# Substitutions in a minibinder against an Acinetobacter aldehyde dehydrogenase family protein

Target sequence: INPMLMLPEALKNRGEKIAQDLADSVVLGCGQFCTNPGLILGIKSAEFSQLIRNLTEIMGGKPAQTMLNVGTLKSYTAGLEHLTQHQGIKHLAGQTQQGNQAQPQLFKADVELLLAGDQLLQEEIFGPATVVIEVEDKAQLIQALQSMNGQLTATLIADEADLTEFADVIPVLEEKAGRLLINGYPT

Starting binder, 88 residues: GFTHLRVRKDDVDSLEVRESRDFLGNPTVVVEVRFREDGVPRRHIYEFLGFYEIEEGRIRIHSPPNLPVAVIEFLSENDEIVIRFSRN

The target is an aldehyde dehydrogenase family protein from the Acinetobacter calcoaceticus/baumannii complex, possibly a single domain of it. The site centers on the strand from Arg179 to Ile182. Nearby are helical residues including Leu163, Ile170 and Glu174, a stretch from Asp21 to Leu28, and the loop from Asn183 to Thr187. Every structure and outcome here comes from a prediction model, and no binding has been measured.

The binder's fourth strand pairs with the target strand through backbone hydrogen bonds from Ile45, Glu47 and Leu49. Its Phe2 and Phe85 lie against the target's helical surface, while Phe23 reaches out from a loop. Each trial is compared with the incumbent, the best design up to that point.

## Trial 1: arginine in place of Glu47

With arginine in place of the binder's Glu47, the design ranks worse. The glutamate, on the pairing strand, forms a salt bridge with target Arg179 and rests against Leu181. The variant cannot be placed reliably on the target, so its contacts are unknown. Repulsion between the two arginines is a plausible cause. Glu47 stays.

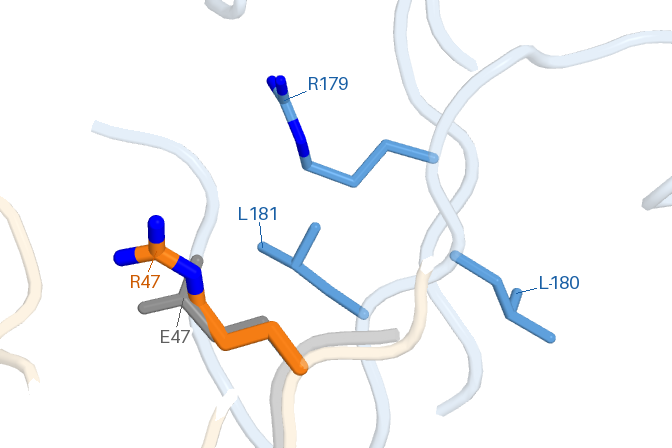
Arginine in place of Glu47 near target Arg179, Leu180 and Leu181, with the old side chain gray, the new one orange and target residues blue. Only one of the repeated predictions is pictured each time, with dashes for its possible hydrogen bonds; the description keeps to bonds found in a majority of the models.

## Trial 2: phenylalanine in place of Leu49

Phenylalanine in place of Leu49 is expected to reduce affinity. Further along the same binder strand, the leucine makes a backbone hydrogen bond with target Ile182 and lies against Asn183. Again the model finds no trustworthy arrangement. A rigid ring may fit poorly where the target strand becomes a loop, and Leu49 is retained.

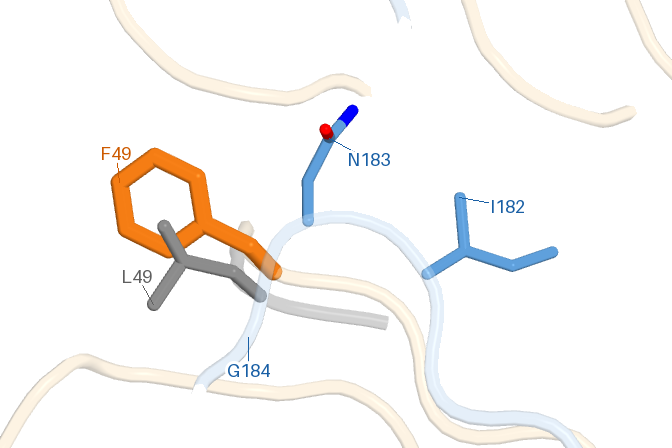
Phenylalanine in place of Leu49, beside target Ile182, Asn183 and Gly184.

## Trial 3: valine in place of Phe2, isoleucine in place of Phe85

Valine in place of Phe2, together with isoleucine in place of Phe85, comes out far behind in the prediction. Phe2, on the binder's first strand, covers target Ala167; Phe85, on its eighth, meets Ile170 and Ile182. The variant's placement is uncertain. Shrinking both side chains may leave this hydrophobic surface poorly covered, though the trial cannot apportion blame. Both rings stay.

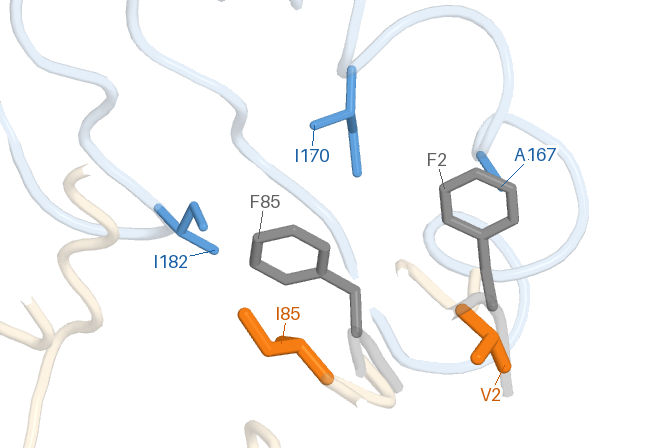
Valine in place of Phe2 and isoleucine in place of Phe85, overlaid on the earlier design's pose near target Ala167, Ile170 and Ile182.

## Trial 4: leucine in place of His4

The design with leucine in place of His4 is expected to be a much stronger binder. The histidine, on the first strand, hydrogen-bonds to target Glu174, whereas leucine contacts Ile170. A nonpolar side chain probably suits this spot beside the hydrophobic patch.

Other contacts adjust: binder Phe23 and Leu24 reach target Ser25, and binder Leu67 reaches Arg14. Meanwhile, binder Phe85 leaves Ile170 and Arg87 loses its salt bridge with target Glu160. The gain may thus reflect how the whole binder sits. This variant becomes the incumbent.

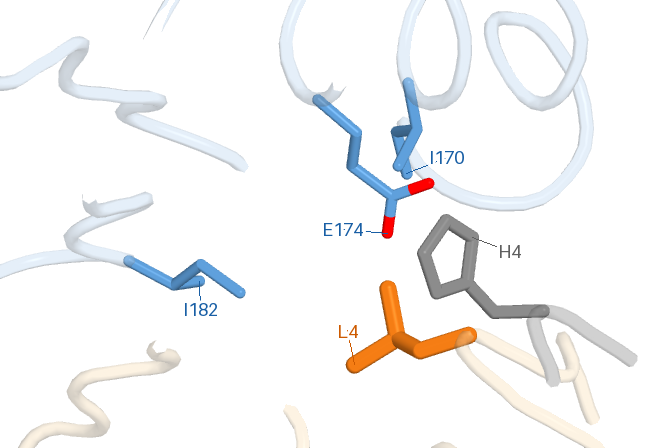
Leucine in place of His4, with target Ile170, Glu174 and Ile182.

## Trial 5: lysine in place of His44

Lysine in place of His44 is expected to enhance affinity. From the pairing strand, the histidine only grazes target Glu174, while lysine hydrogen-bonds to that residue's backbone. Binder Asn66 gains a backbone bond with target Glu160, and binder Leu67 settles against Asp159 and Asn183. Binder Arg18 moves away from the like charge of target Arg179, although Leu4 loses its packing on Ile170. Any of the favorable changes could contribute, and Lys44 is carried forward.

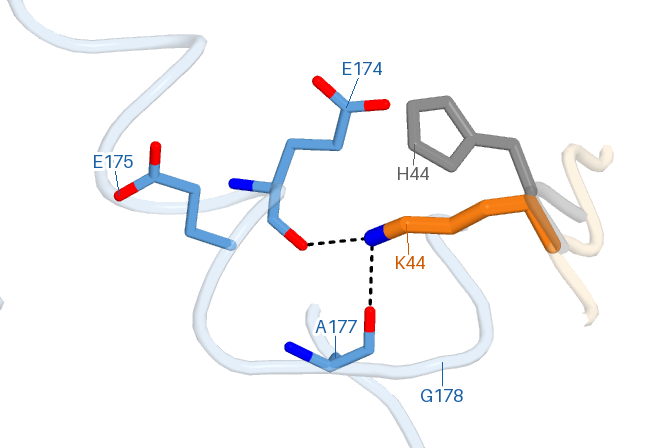
Lysine in place of His44, near target Glu174, Glu175, Ala177 and Gly178.

## Trial 6: isoleucine in place of Leu67

Isoleucine in place of Leu67 ranks worse. This binder loop residue keeps its contact with target Asn183 but exchanges Asp159 for Arg14. Binder Lys44 also trades its bond to the Glu174 backbone for a salt bridge. Branching closer to the backbone may suit the loop less well, but the contacts give no clear explanation. Leu67 remains.

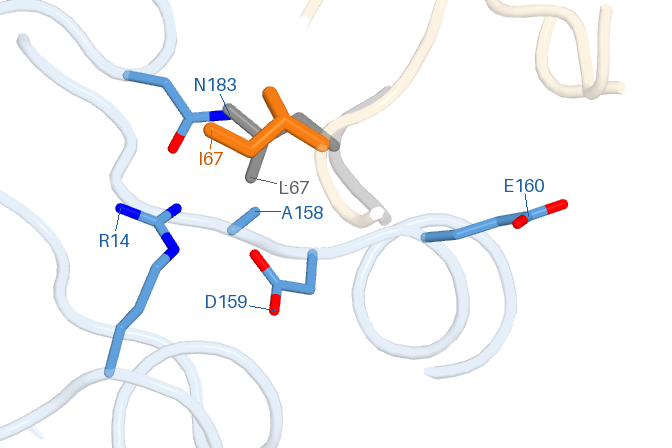
Isoleucine in place of Leu67, among target Arg14, Ala158, Asp159, Glu160 and Asn183.

## Trial 7: valine in place of Ile81

Valine in place of Ile81 leaves the prediction essentially unchanged. At this position on the binder's eighth strand, neither residue makes lasting contact with the target, which probably explains why losing a carbon matters little. The incumbent stands.

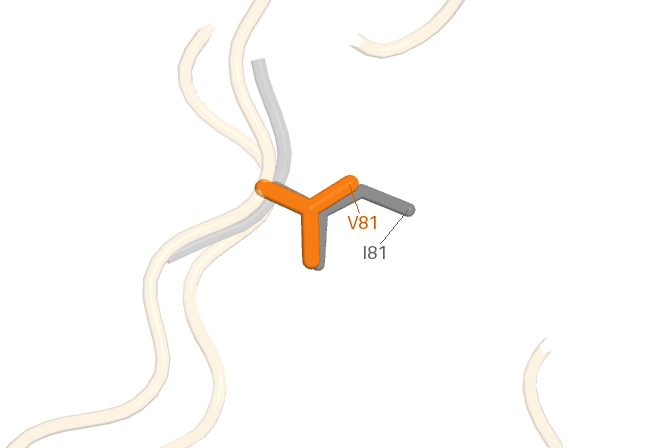
Valine in place of Ile81, with no target residue near enough to draw.

## Trial 8: isoleucine in place of Lys44

With isoleucine in place of Lys44, the design ranks about level. The hydrogen bond to the backbone of target Glu174 gives way to packing against that residue. Nonpolar contact apparently compensates, so positive charge seems optional here. The incumbent keeps its lysine.

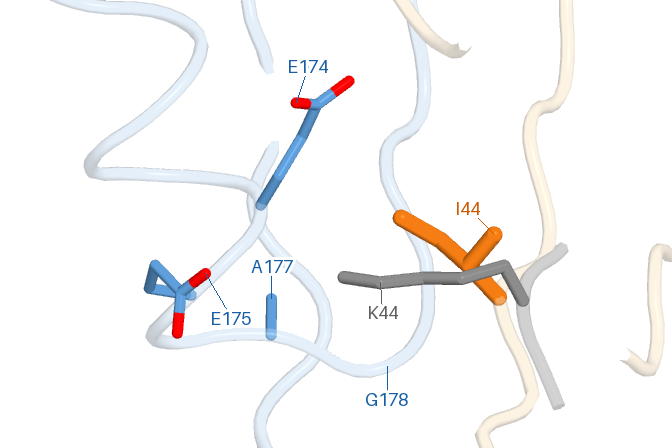
Isoleucine in place of Lys44, near target Glu174, Glu175, Ala177 and Gly178.

## Trial 9: leucine in place of Phe23, isoleucine in place of Tyr46

Leucine in place of Phe23 and isoleucine in place of Tyr46 together have little effect on expected affinity. Like the ring, leucine contacts target Ser25, Leu28, Phe33 and Thr187 and keeps a backbone bond with Tyr185; its packing shifts from Pro186 to Tyr185. On the pairing strand, isoleucine loses the tyrosine's hydrogen bond to target Glu174 and only brushes Leu180. Neither ring appears essential, although opposing effects could cancel. Neither substitution is adopted.

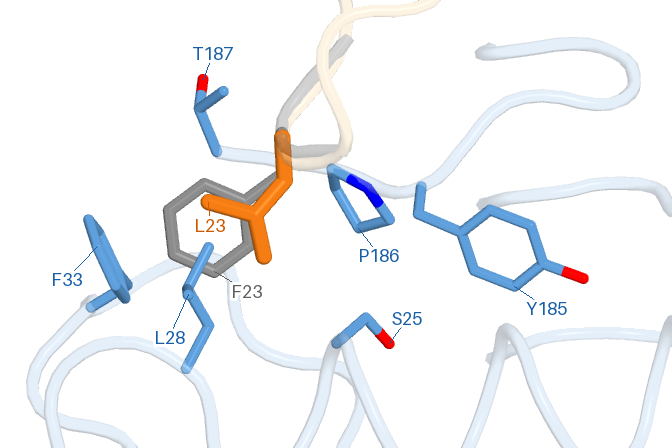
Leucine in place of Phe23, with target Ser25, Leu28, Phe33, Tyr185, Pro186 and Thr187.

## Trial 10: lysine in place of Leu24, phenylalanine in place of Glu47

Lysine in place of Leu24, combined with phenylalanine in place of Glu47, comes out ahead in the prediction. The loop leucine lies against target Asp21, Asp24, Ser25 and Tyr185. Lysine forms salt bridges with both aspartates, a natural match for this acidic patch.

Phe47 gives up the salt bridge to target Arg179, keeps the backbone bonds with Leu180 and Ile182, and lies across Leu181 and Gly184. Elsewhere, binder Phe2 moves from target Ile170 toward Leu163 and Thr164. This trial cannot separate the two substitutions, and both enter the incumbent.

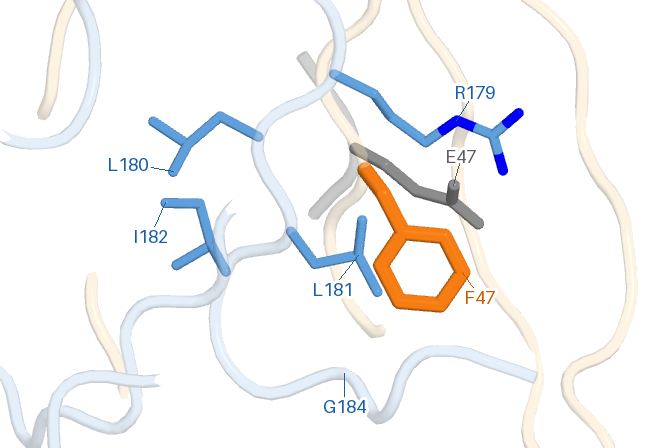
Phenylalanine in place of Glu47, with target Arg179, Leu180, Leu181, Ile182 and Gly184.

## Trial 11: tyrosine in place of Leu4, methionine in place of Lys24

A design carrying tyrosine in place of Leu4 and methionine in place of Lys24 is expected to be a much weaker binder. Methionine touches target Asp24 but cannot form the lysine's salt bridges. Tyrosine, like the incumbent's leucine, makes only glancing contacts, so these say little about its effect. Lost charge pairing, extra bulk at position 4, or both could be responsible. The pair is discarded.

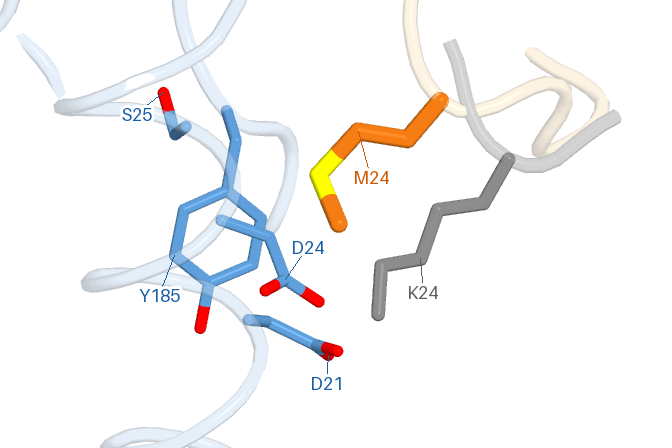
Methionine in place of Lys24, near target Asp21, Asp24, Ser25 and Tyr185.

## Trial 12: glycine in place of Phe47

Glycine in place of Phe47 ranks about the same. Packing against target Leu181 and Gly184 disappears, while the backbone bonds with Leu180 and Ile182 persist. This position therefore seems to contribute chiefly through its backbone, which suggests that Lys24 supplies much of the gain in trial 10. Phe47 stays.

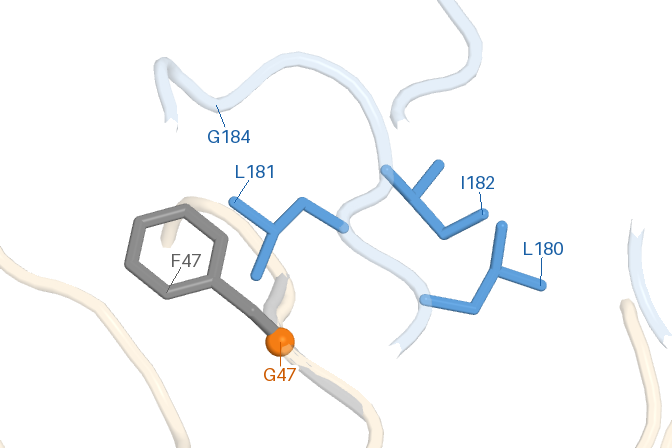
Glycine in place of Phe47, beside target Leu180, Leu181, Ile182 and Gly184.

## Trial 13: proline in place of Lys44

Proline in place of Lys44 is expected to reduce affinity sharply. In this incumbent, lysine hydrogen-bonds to the backbone of target Glu174 and Ala177 and forms a salt bridge with Glu174. Proline instead meets Arg179 and makes a backbone bond with Leu180, as the binder shifts position. Binder Phe2 loses target Thr164 and Ala167, and Phe23 loses Leu28.

Because isoleucine is tolerated here, lost charge is an unlikely explanation by itself. Proline's constrained backbone and missing amide hydrogen more probably upset the strand pairing. Lys44 is kept.

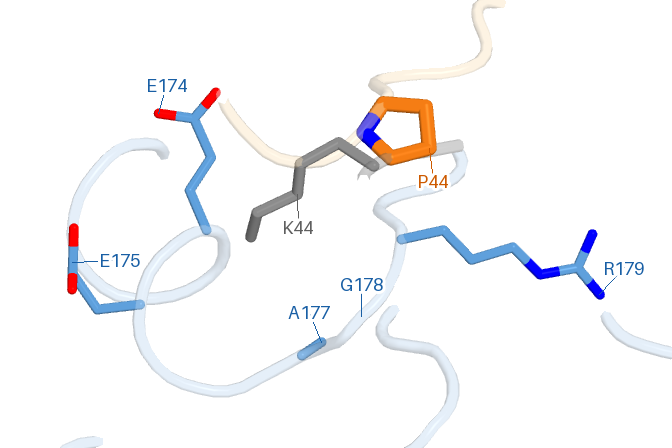
Proline in place of Lys44, with target Glu174, Glu175, Ala177, Gly178 and Arg179.

## Trial 14: glutamate in place of Phe47, alanine in place of Leu49

Glutamate in place of Phe47, with alanine in place of Leu49, comes out behind in the prediction. The salt bridge to target Arg179 returns, but alanine scarcely reaches Asn183, and binder Phe85 loses target Ile170. Since position 47 tolerates even glycine, lost leucine packing is the likelier cause, though a cost from glutamate cannot be excluded. The incumbent is unchanged.

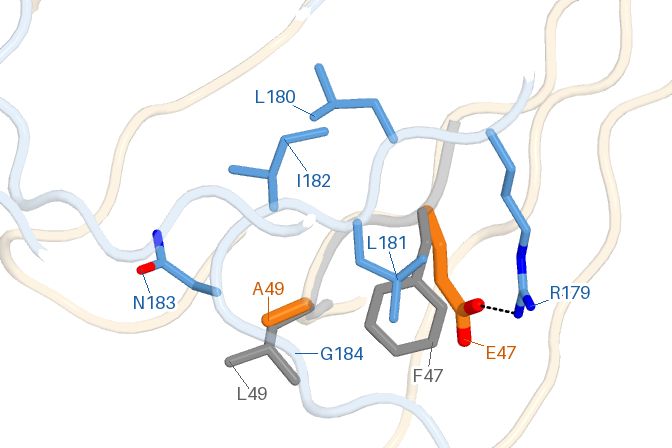
Glutamate in place of Phe47 and alanine in place of Leu49, along target Arg179 through Gly184.

## Trial 15: isoleucine in place of Phe85

Isoleucine in place of Phe85 makes no appreciable difference to expected affinity. The ring contacts target Leu163, Ile170 and Ile182, whereas isoleucine just skims the first two. Binder Phe2 shifts onto target Ile170 and Pro171, perhaps compensating. This points to the loss of Phe2, or of both rings together, as the problem in trial 3, although the surrounding sequence now differs. Phe85 remains.

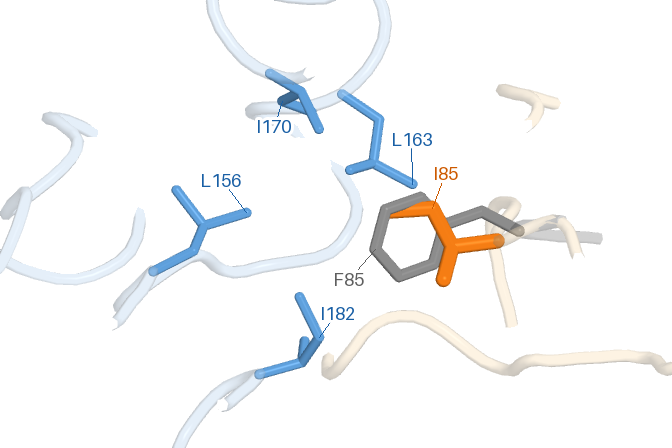
Isoleucine in place of Phe85, near target Leu156, Leu163, Ile170 and Ile182.

## The final design

The best design is that of trial 10, carrying Leu4, Lys24, Lys44 and Phe47. It ranks far better than the start, and its interface is predicted with confidence.

Final sequence: GFTLLRVRKDDVDSLEVRESRDFKGNPTVVVEVRFREDGVPRRKIYFFLGFYEIEEGRIRIHSPPNLPVAVIEFLSENDEIVIRFSRN

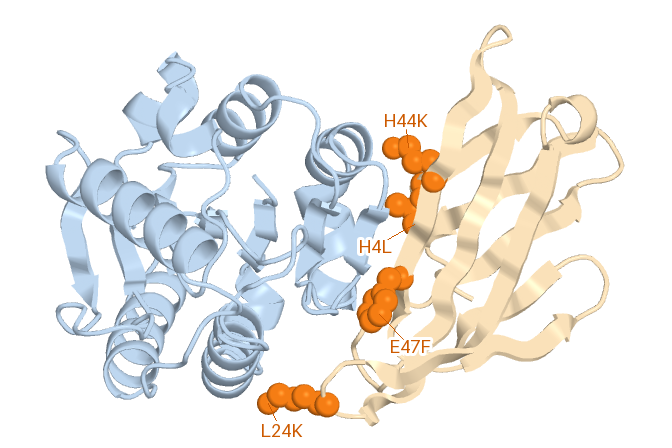
The final complex, with the target pale blue, the binder pale orange and side chains that differ from the start as orange spheres.

## What this target wants from a binder

The predictions favor a binder strand that pairs with the target backbone from Gly178 to Ile182. Binder position 44 accepts lysine or isoleucine, and position 47 does as well with glycine as with phenylalanine. Position 49 does best with leucine, against target Asn183.

Beside the strand, they favor hydrophobic cover for target Leu163, Ala167, Ile170 and Ile182, supplied by binder Phe2, Phe48 and Phe85, with leucine preferred to histidine at position 4. In the loops, they favor a hydrophobic residue at 23 against target Leu28, leucine at 67, and probably lysine at 24 facing target Asp21 and Asp24.

The modelled results argue against proline at binder position 44, arginine at 47, phenylalanine at 49 and isoleucine at 67. They also disfavor shrinking Phe2 and Phe85 together, combining Tyr4 with Met24, and combining Glu47 with Ala49.